Engineer: The target is a DUF3783 domain-containing protein from Oscillospiraceae: MSGKLLLFGFEELPAILAVEAAAGPFGAEVVPVARVDYNRPLAALAGLDTDAGSTLPYVSGPLGGRMIVLCGLDRQIEALLPALAGAGAGPGCLKAVLTEHNRGWNAARLFGELLREHQAMGGR

The starting binder is a nanobody: EVQLVESGGGLVQPGGSLRLSCAASGFTLSDYFMSWVRQAPGKGLEWIGRITTSGVASYNPSLESLVTISRDNSKNTLYLQMNSLRAEDTATYYCARIGQMSILEDPMGRAYWGQGTTVTVSS

A model of the two together, with the target as the first chain:
Amino acid sequence: MSGKLLLFGFEELPAILAVEAAAGPFGAEVVPVARVDYNRPLAALAGLDTDAGSTLPYVSGPLGGRMIVLCGLDRQIEALLPALAGAGAGPGCLKAVLTEHNRGWNAARLFGELLREHQAMGGR
Amino acid sequence: EVQLVESGGGLVQPGGSLRLSCAASGFTLSDYFMSWVRQAPGKGLEWIGRITTSGVASYNPSLESLVTISRDNSKNTLYLQMNSLRAEDTATYYCARIGQMSILEDPMGRAYWGQGTTVTVSS
């Protein structure tokens, strides 16, 4: 399966295009996620789950930051992180992998759990 | 209670091999990114490698040909295989639990650390 980057909280086209340019050498597809889709399961947004049916539109406020979810890119993480940082998606942007544990979560839950996980790891 | 206990260290001759173990308790090891780090006497911490929840390992490029990270989920144990050991590999080796899904630009994330196991490479 080809790799994907799900982008949350990326509101400006230049920021999205910068990530696309950085992702190109890795063969990774960039999937900018519209806020109305933030209730959809992560696996559905990644195209891995055809059973993502009638999820209600997201109507709450912004997440409070930018987040990128790496799907199918485990072997490329170490090279991809510096490339994303060079594209403006460095340490101030939360980053996670899609896992069997989180594949059914929505964007708001993932974002909250990432913030919690950062606190448990000493905030680095 | 979360615990990480490293073992398998000791004295080994140059060119030799060792497999270090990290026994995890209080959590399911395969639910977390895990890493190995080391600290040579008088030196800072050096990242060895990281294994993802899906079991994909990545390594410090300077060590990649010498080390292999693996795990046995049925034993809740992480392993570090080291080959072709050199005197400069003398260090205390630690395993560390990073996180369930977070990717940090610093590959040596440190929520929980073991107490370490000492490897001495000497004739």

Where do they meet?

Analyst: With each chain numbered sequentially, the binder's CDR2 meets target D74, R75 and E78. In CDR3, M101 and I103 pair backbones with a target strand at V97 and K95, while neighbouring loop residues reach the target helix carrying E117 and M121. All structures and outcomes here are computed, and none is measured.

Engineer: Say whether I98->G + M108->L + R110->K raises binding.

Analyst: It does in the prediction, so this candidate becomes the template, the design that substitutions build on. Binder positions 98 and 110 still only graze target M121, and 108 has no stable contact. Binder F33 gains packing against target I77, but the contacts single out no substitution.

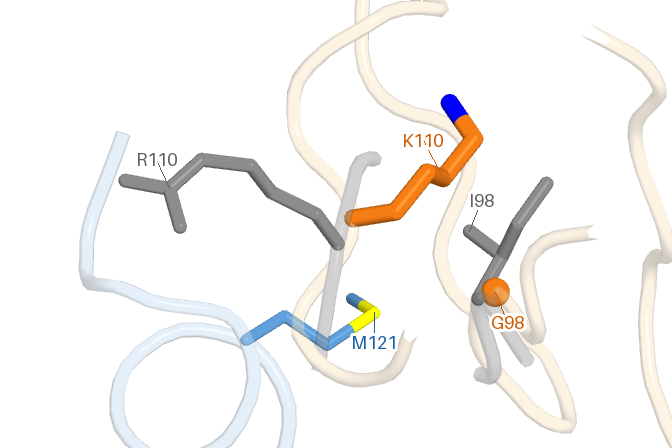
R110->K and I98->G near target M121, with old side chains gray, new ones orange and target residues blue. The close-ups each come from a single predicted structure, whose polar contacts are dashed; the text goes by what most predictions agree on, which may be fewer bonds.

Engineer: Does I103->E reduce affinity?

Analyst: Yes, predicted affinity falls sharply. I103 sits among target L70, I77, L81, K95, A96 and V97, whereas the glutamate candidate has no reliable pose. Burying a charge in that largely hydrophobic pocket is probably too costly.

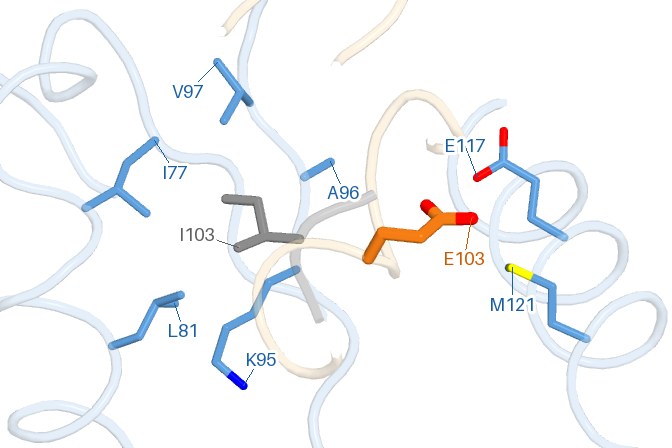
I103->E with target I77, L81, K95, A96 and V97.

Engineer: Is G98->V + I103->W + E105->L bad news for binding?

Analyst: Yes, very bad news in the prediction, and no convincing complex emerges. Tryptophan may overfill the pocket, and leucine cannot make binder E105's salt bridge to target K95. Neither effect can be separated from adding a side chain at 98.

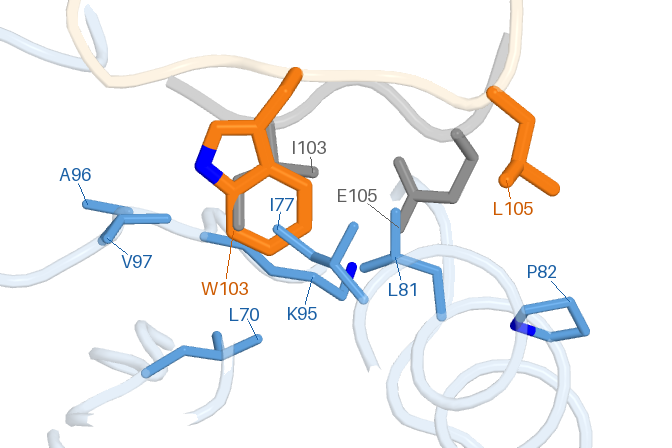
I103->W and E105->L with target L70, I77, L81 and K95.

Engineer: So if I introduce S102->M + I103->Y + L104->Y, does binding go down?

Analyst: Yes, modelled binding drops steeply, leaving the placement uncertain. In the template, S102 hydrogen-bonds to target E117 and L104 rests against target M121. Methionine lacks serine's hydroxyl, and three larger side chains in a row may crowd the site.

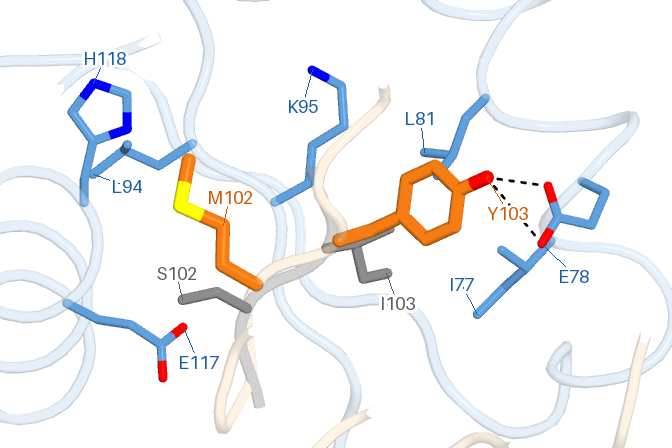
I103->Y and S102->M with target I77, L81, K95 and E117.

Engineer: Does the G98->Y + M101->N + E105->T candidate lose affinity?

Analyst: Yes, a large loss is predicted, with no trustworthy pose. Binder M101 lies against target W105, L110 and L114, a greasy patch that asparagine may suit poorly. Removing the charge at binder 105 or adding bulk at 98 could also contribute.

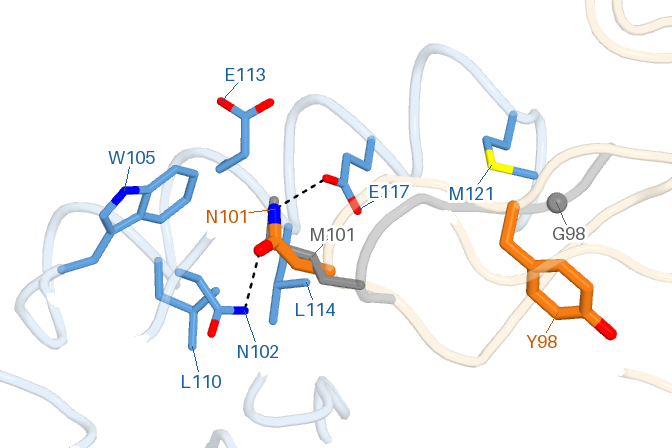
M101->N and G98->Y with target W105, L110, L114 and M121.

Engineer: Say whether M101->Y + I103->V + D106->N raises binding.

Analyst: It does, as modelled, and this becomes the template. Binder Y101 lies against target H101, W105, E113 and E117, giving up methionine's contacts with L110 and L114 and the backbone bond to V97. V103 no longer reaches target L70 or I77, and position 106 stays off the interface. The aromatic ring may suit its partly polar surroundings, but its contribution is not isolated.

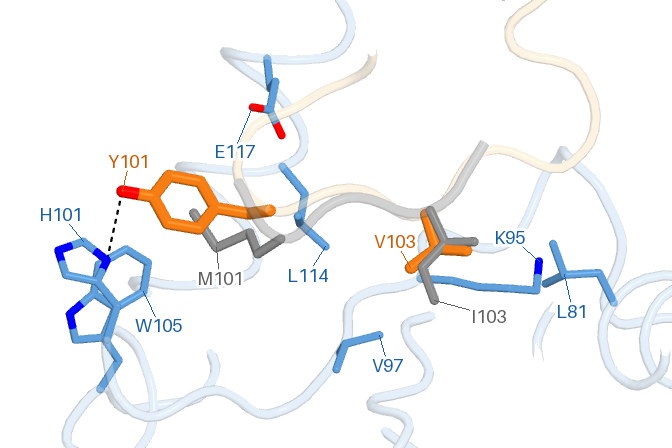
M101->Y and I103->V with target L81, V97, H101, W105 and E117.

Engineer: Does A57->T + Q100->R + L104->I reduce affinity?

Analyst: Yes, computed affinity decreases. R100 adds a hydrogen bond to target H101, I104 keeps leucine's contacts with target H118 and M121, and T57 loses only a faint touch on target D74 and R75. These contacts don't explain the decline.

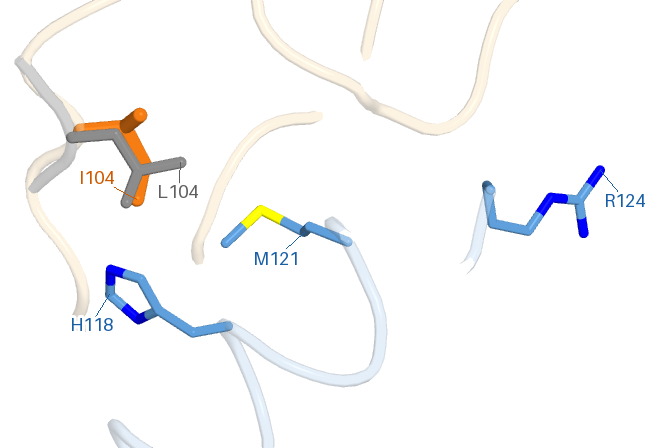
L104->I with target H118, M121 and R124.

Engineer: Is R50->L bad news for binding?

Analyst: Yes, predicted binding is far weaker. Leucine at this CDR2 position touches target I77 and E78 but cannot form arginine's salt bridge with E78. New packing by binder P61 and E105 does not compensate, which suggests the charge pairing matters greatly.

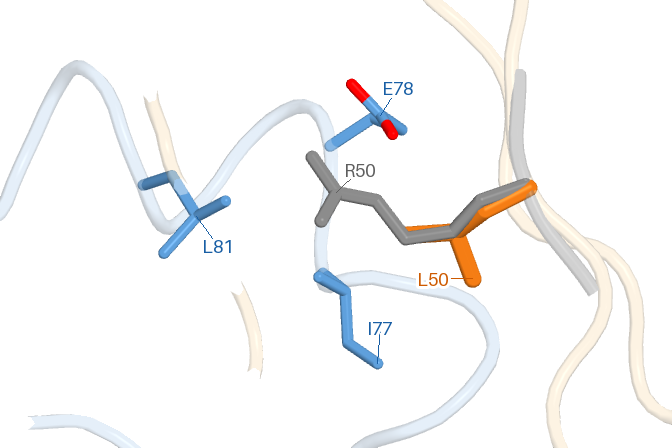
R50->L with target I77, E78 and L81.

Engineer: So if I introduce V103->I, does binding go down?

Analyst: No, it is predicted to go up, and the template takes isoleucine back. The extra carbon restores contact with target L70 and I77, probably filling the pocket better. This implies that the earlier gain came from Y101, N106 or both, despite the valine.

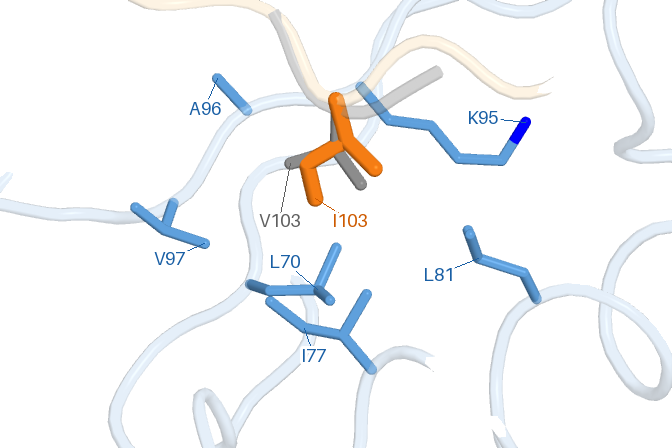
V103->I with target L70, I77, L81, K95, A96 and V97.

Engineer: Does the G99->H + Y101->N + Y112->L candidate lose affinity?

Analyst: Yes, the prediction shows a loss. Binder N101 hydrogen-bonds to target V97, N102 and E117, and H99 leans on that same glutamate. However, the ring against target H101 is gone, L104 leaves target M121, and position 112 loses its light touch. The new bonds may not repay the lost packing.

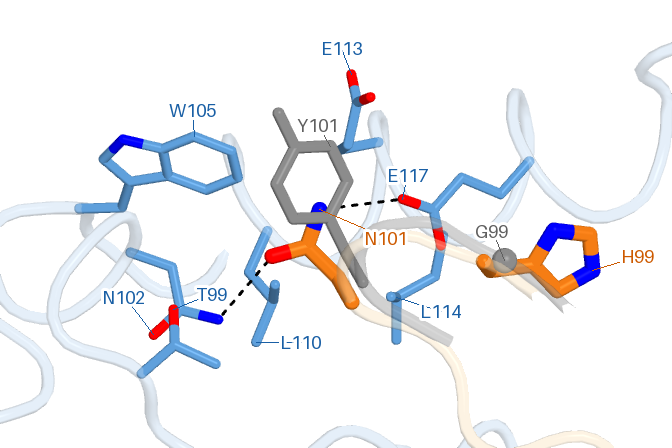
Y101->N and G99->H with target N102, W105, L110 and E117.

Engineer: Say whether V56->T + I103->V + L104->W raises binding.

Analyst: It doesn't; it lowers predicted binding. T56 keeps valine's contacts with target D74 and R75, but V103 loses target L70, I77 and V97, and W104 loses target H118. An underfilled pocket fits the earlier valine comparison, though all three substitutions could contribute.

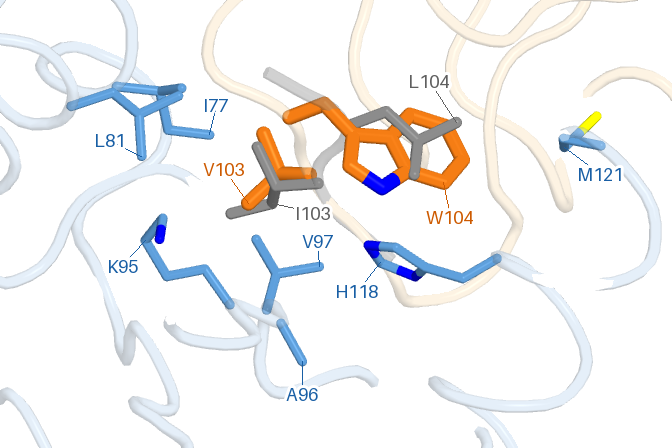
I103->V and L104->W with target I77, V97, H118 and M121.

Engineer: Does Q100->R alone reduce affinity?

Analyst: Yes, affinity is expected to decrease. Either residue makes a backbone hydrogen bond to target E117, so the contacts leave the preference for glutamine unexplained.

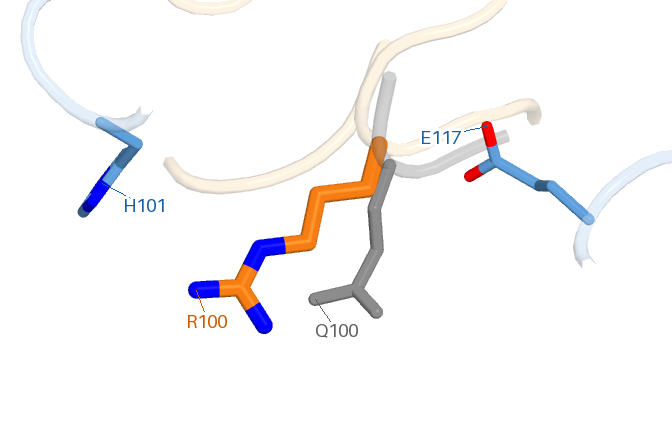
Q100->R with target H101 and E117.

Engineer: Is K110->Y bad news for binding?

Analyst: No, it is neither good nor bad in the prediction, so the template keeps lysine. Neither side chain holds a lasting contact, which may explain the tolerance. Packing against target E117 shifts from binder Y101 to S102.

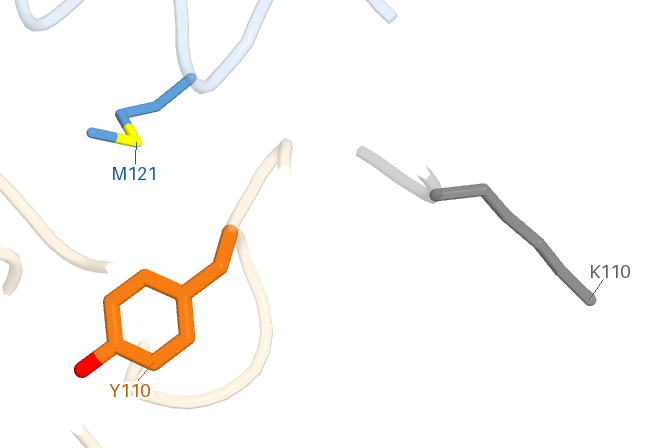
K110->Y near target M121, with the old binder laid onto the new pose.

Engineer: So if I introduce I103->D, does binding go down?

Analyst: Yes, computed binding plunges, and the binder cannot be placed with confidence. Like glutamate, aspartate would bring a carboxylate to where isoleucine meets target L70, I77 and L81, probably shedding water with little in return.

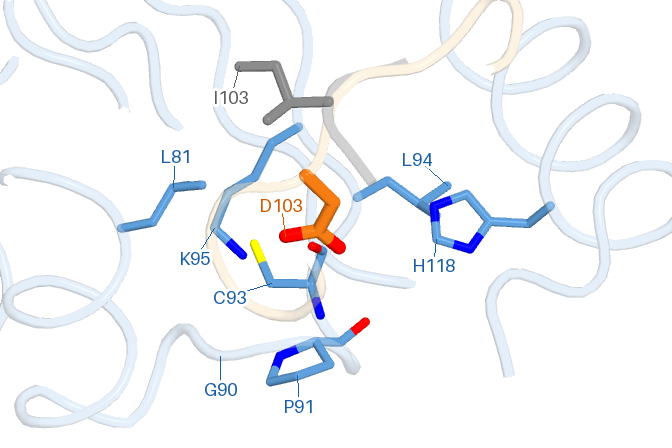
I103->D laid onto the earlier design's pose, with target L81, P91, C93 and K95.

Engineer: Does the E105->V + G109->V + Y112->I candidate lose affinity?

Analyst: Yes, modelled affinity falls. Binder E105 contacts target L81 and P91 and pairs its charge with K95, while valine merely brushes L81. Position 109 gains a marginal contact and 112 loses its own. The missing salt bridge is a plausible cause, though not an isolated one.

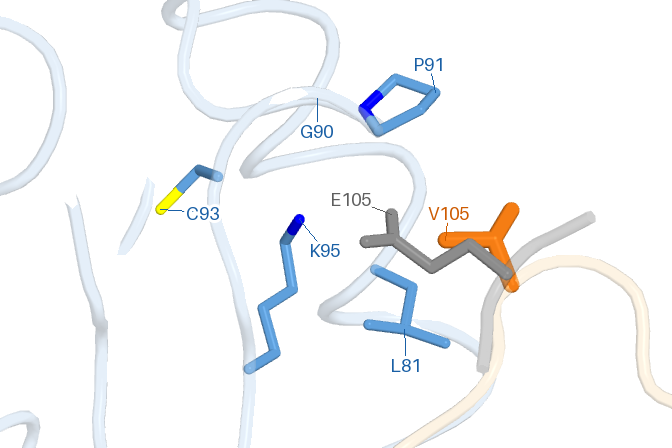
E105->V with target L81, P91 and K95.

Engineer: Say whether S58->Y + S102->W + I103->Y raises binding.

Analyst: It doesn't; predicted binding is much lower, with no dependable pose. Binder S58 hydrogen-bonds to the target backbone at R75, I77 and E78, and S102 to target E117. Large rings probably fit poorly at these close contacts or in the pocket around I103.

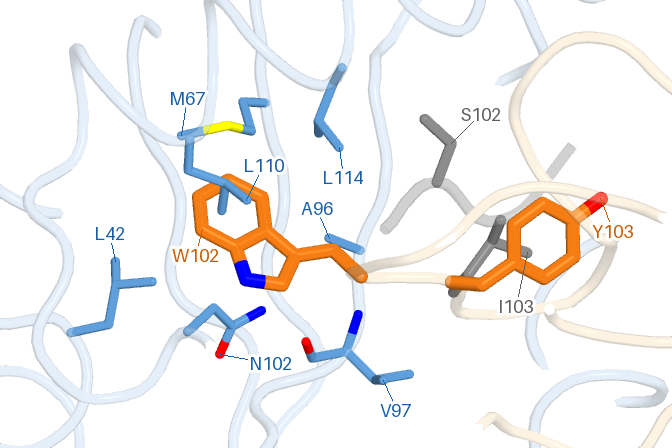
I103->Y and S102->W laid onto the earlier design's pose, with target A96, V97, L110 and L114.

Engineer: Which design comes out best overall?

Analyst: The template carrying I98->G + M101->Y + D106->N + M108->L + R110->K, which has a confidently modelled interface and is predicted to bind far better than the start: EVQLVESGGGLVQPGGSLRLSCAASGFTLSDYFMSWVRQAPGKGLEWIGRITTSGVASYNPSLESLVTISRDNSKNTLYLQMNSLRAEDTATYYCARGGQYSILENPLGKAYWGQGTTVTVSS

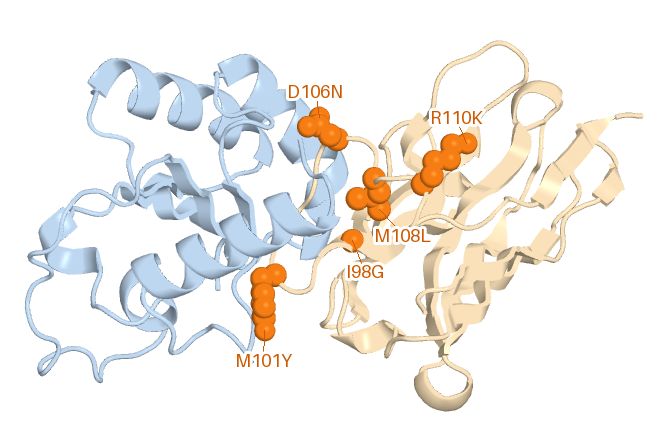
The final complex, with the target pale blue, the binder pale orange and side chains that differ from the start as orange spheres.

Engineer: What does this target want from a binder?

Analyst: The predictions favor isoleucine at binder 103 to fill the hydrophobic pocket, and arginine at 50 to pair with target E78. Single substitutions support both, as well as glutamine over arginine at 100.

With less certainty, because the substitutions come in groups, they favor tyrosine at 101 against target H101 and W105, leucine at 104 against target H118 and M121, glutamate at 105 beside target K95, and small hydrogen-bonding serines at 58 and 102. Binder position 110 accepts lysine or tyrosine.

They argue against trading the R50 salt bridge for hydrophobic contact, and against shortening I103 to valine. Above all, they disfavor acids at 103, and every candidate with a large aromatic there also fares far worse.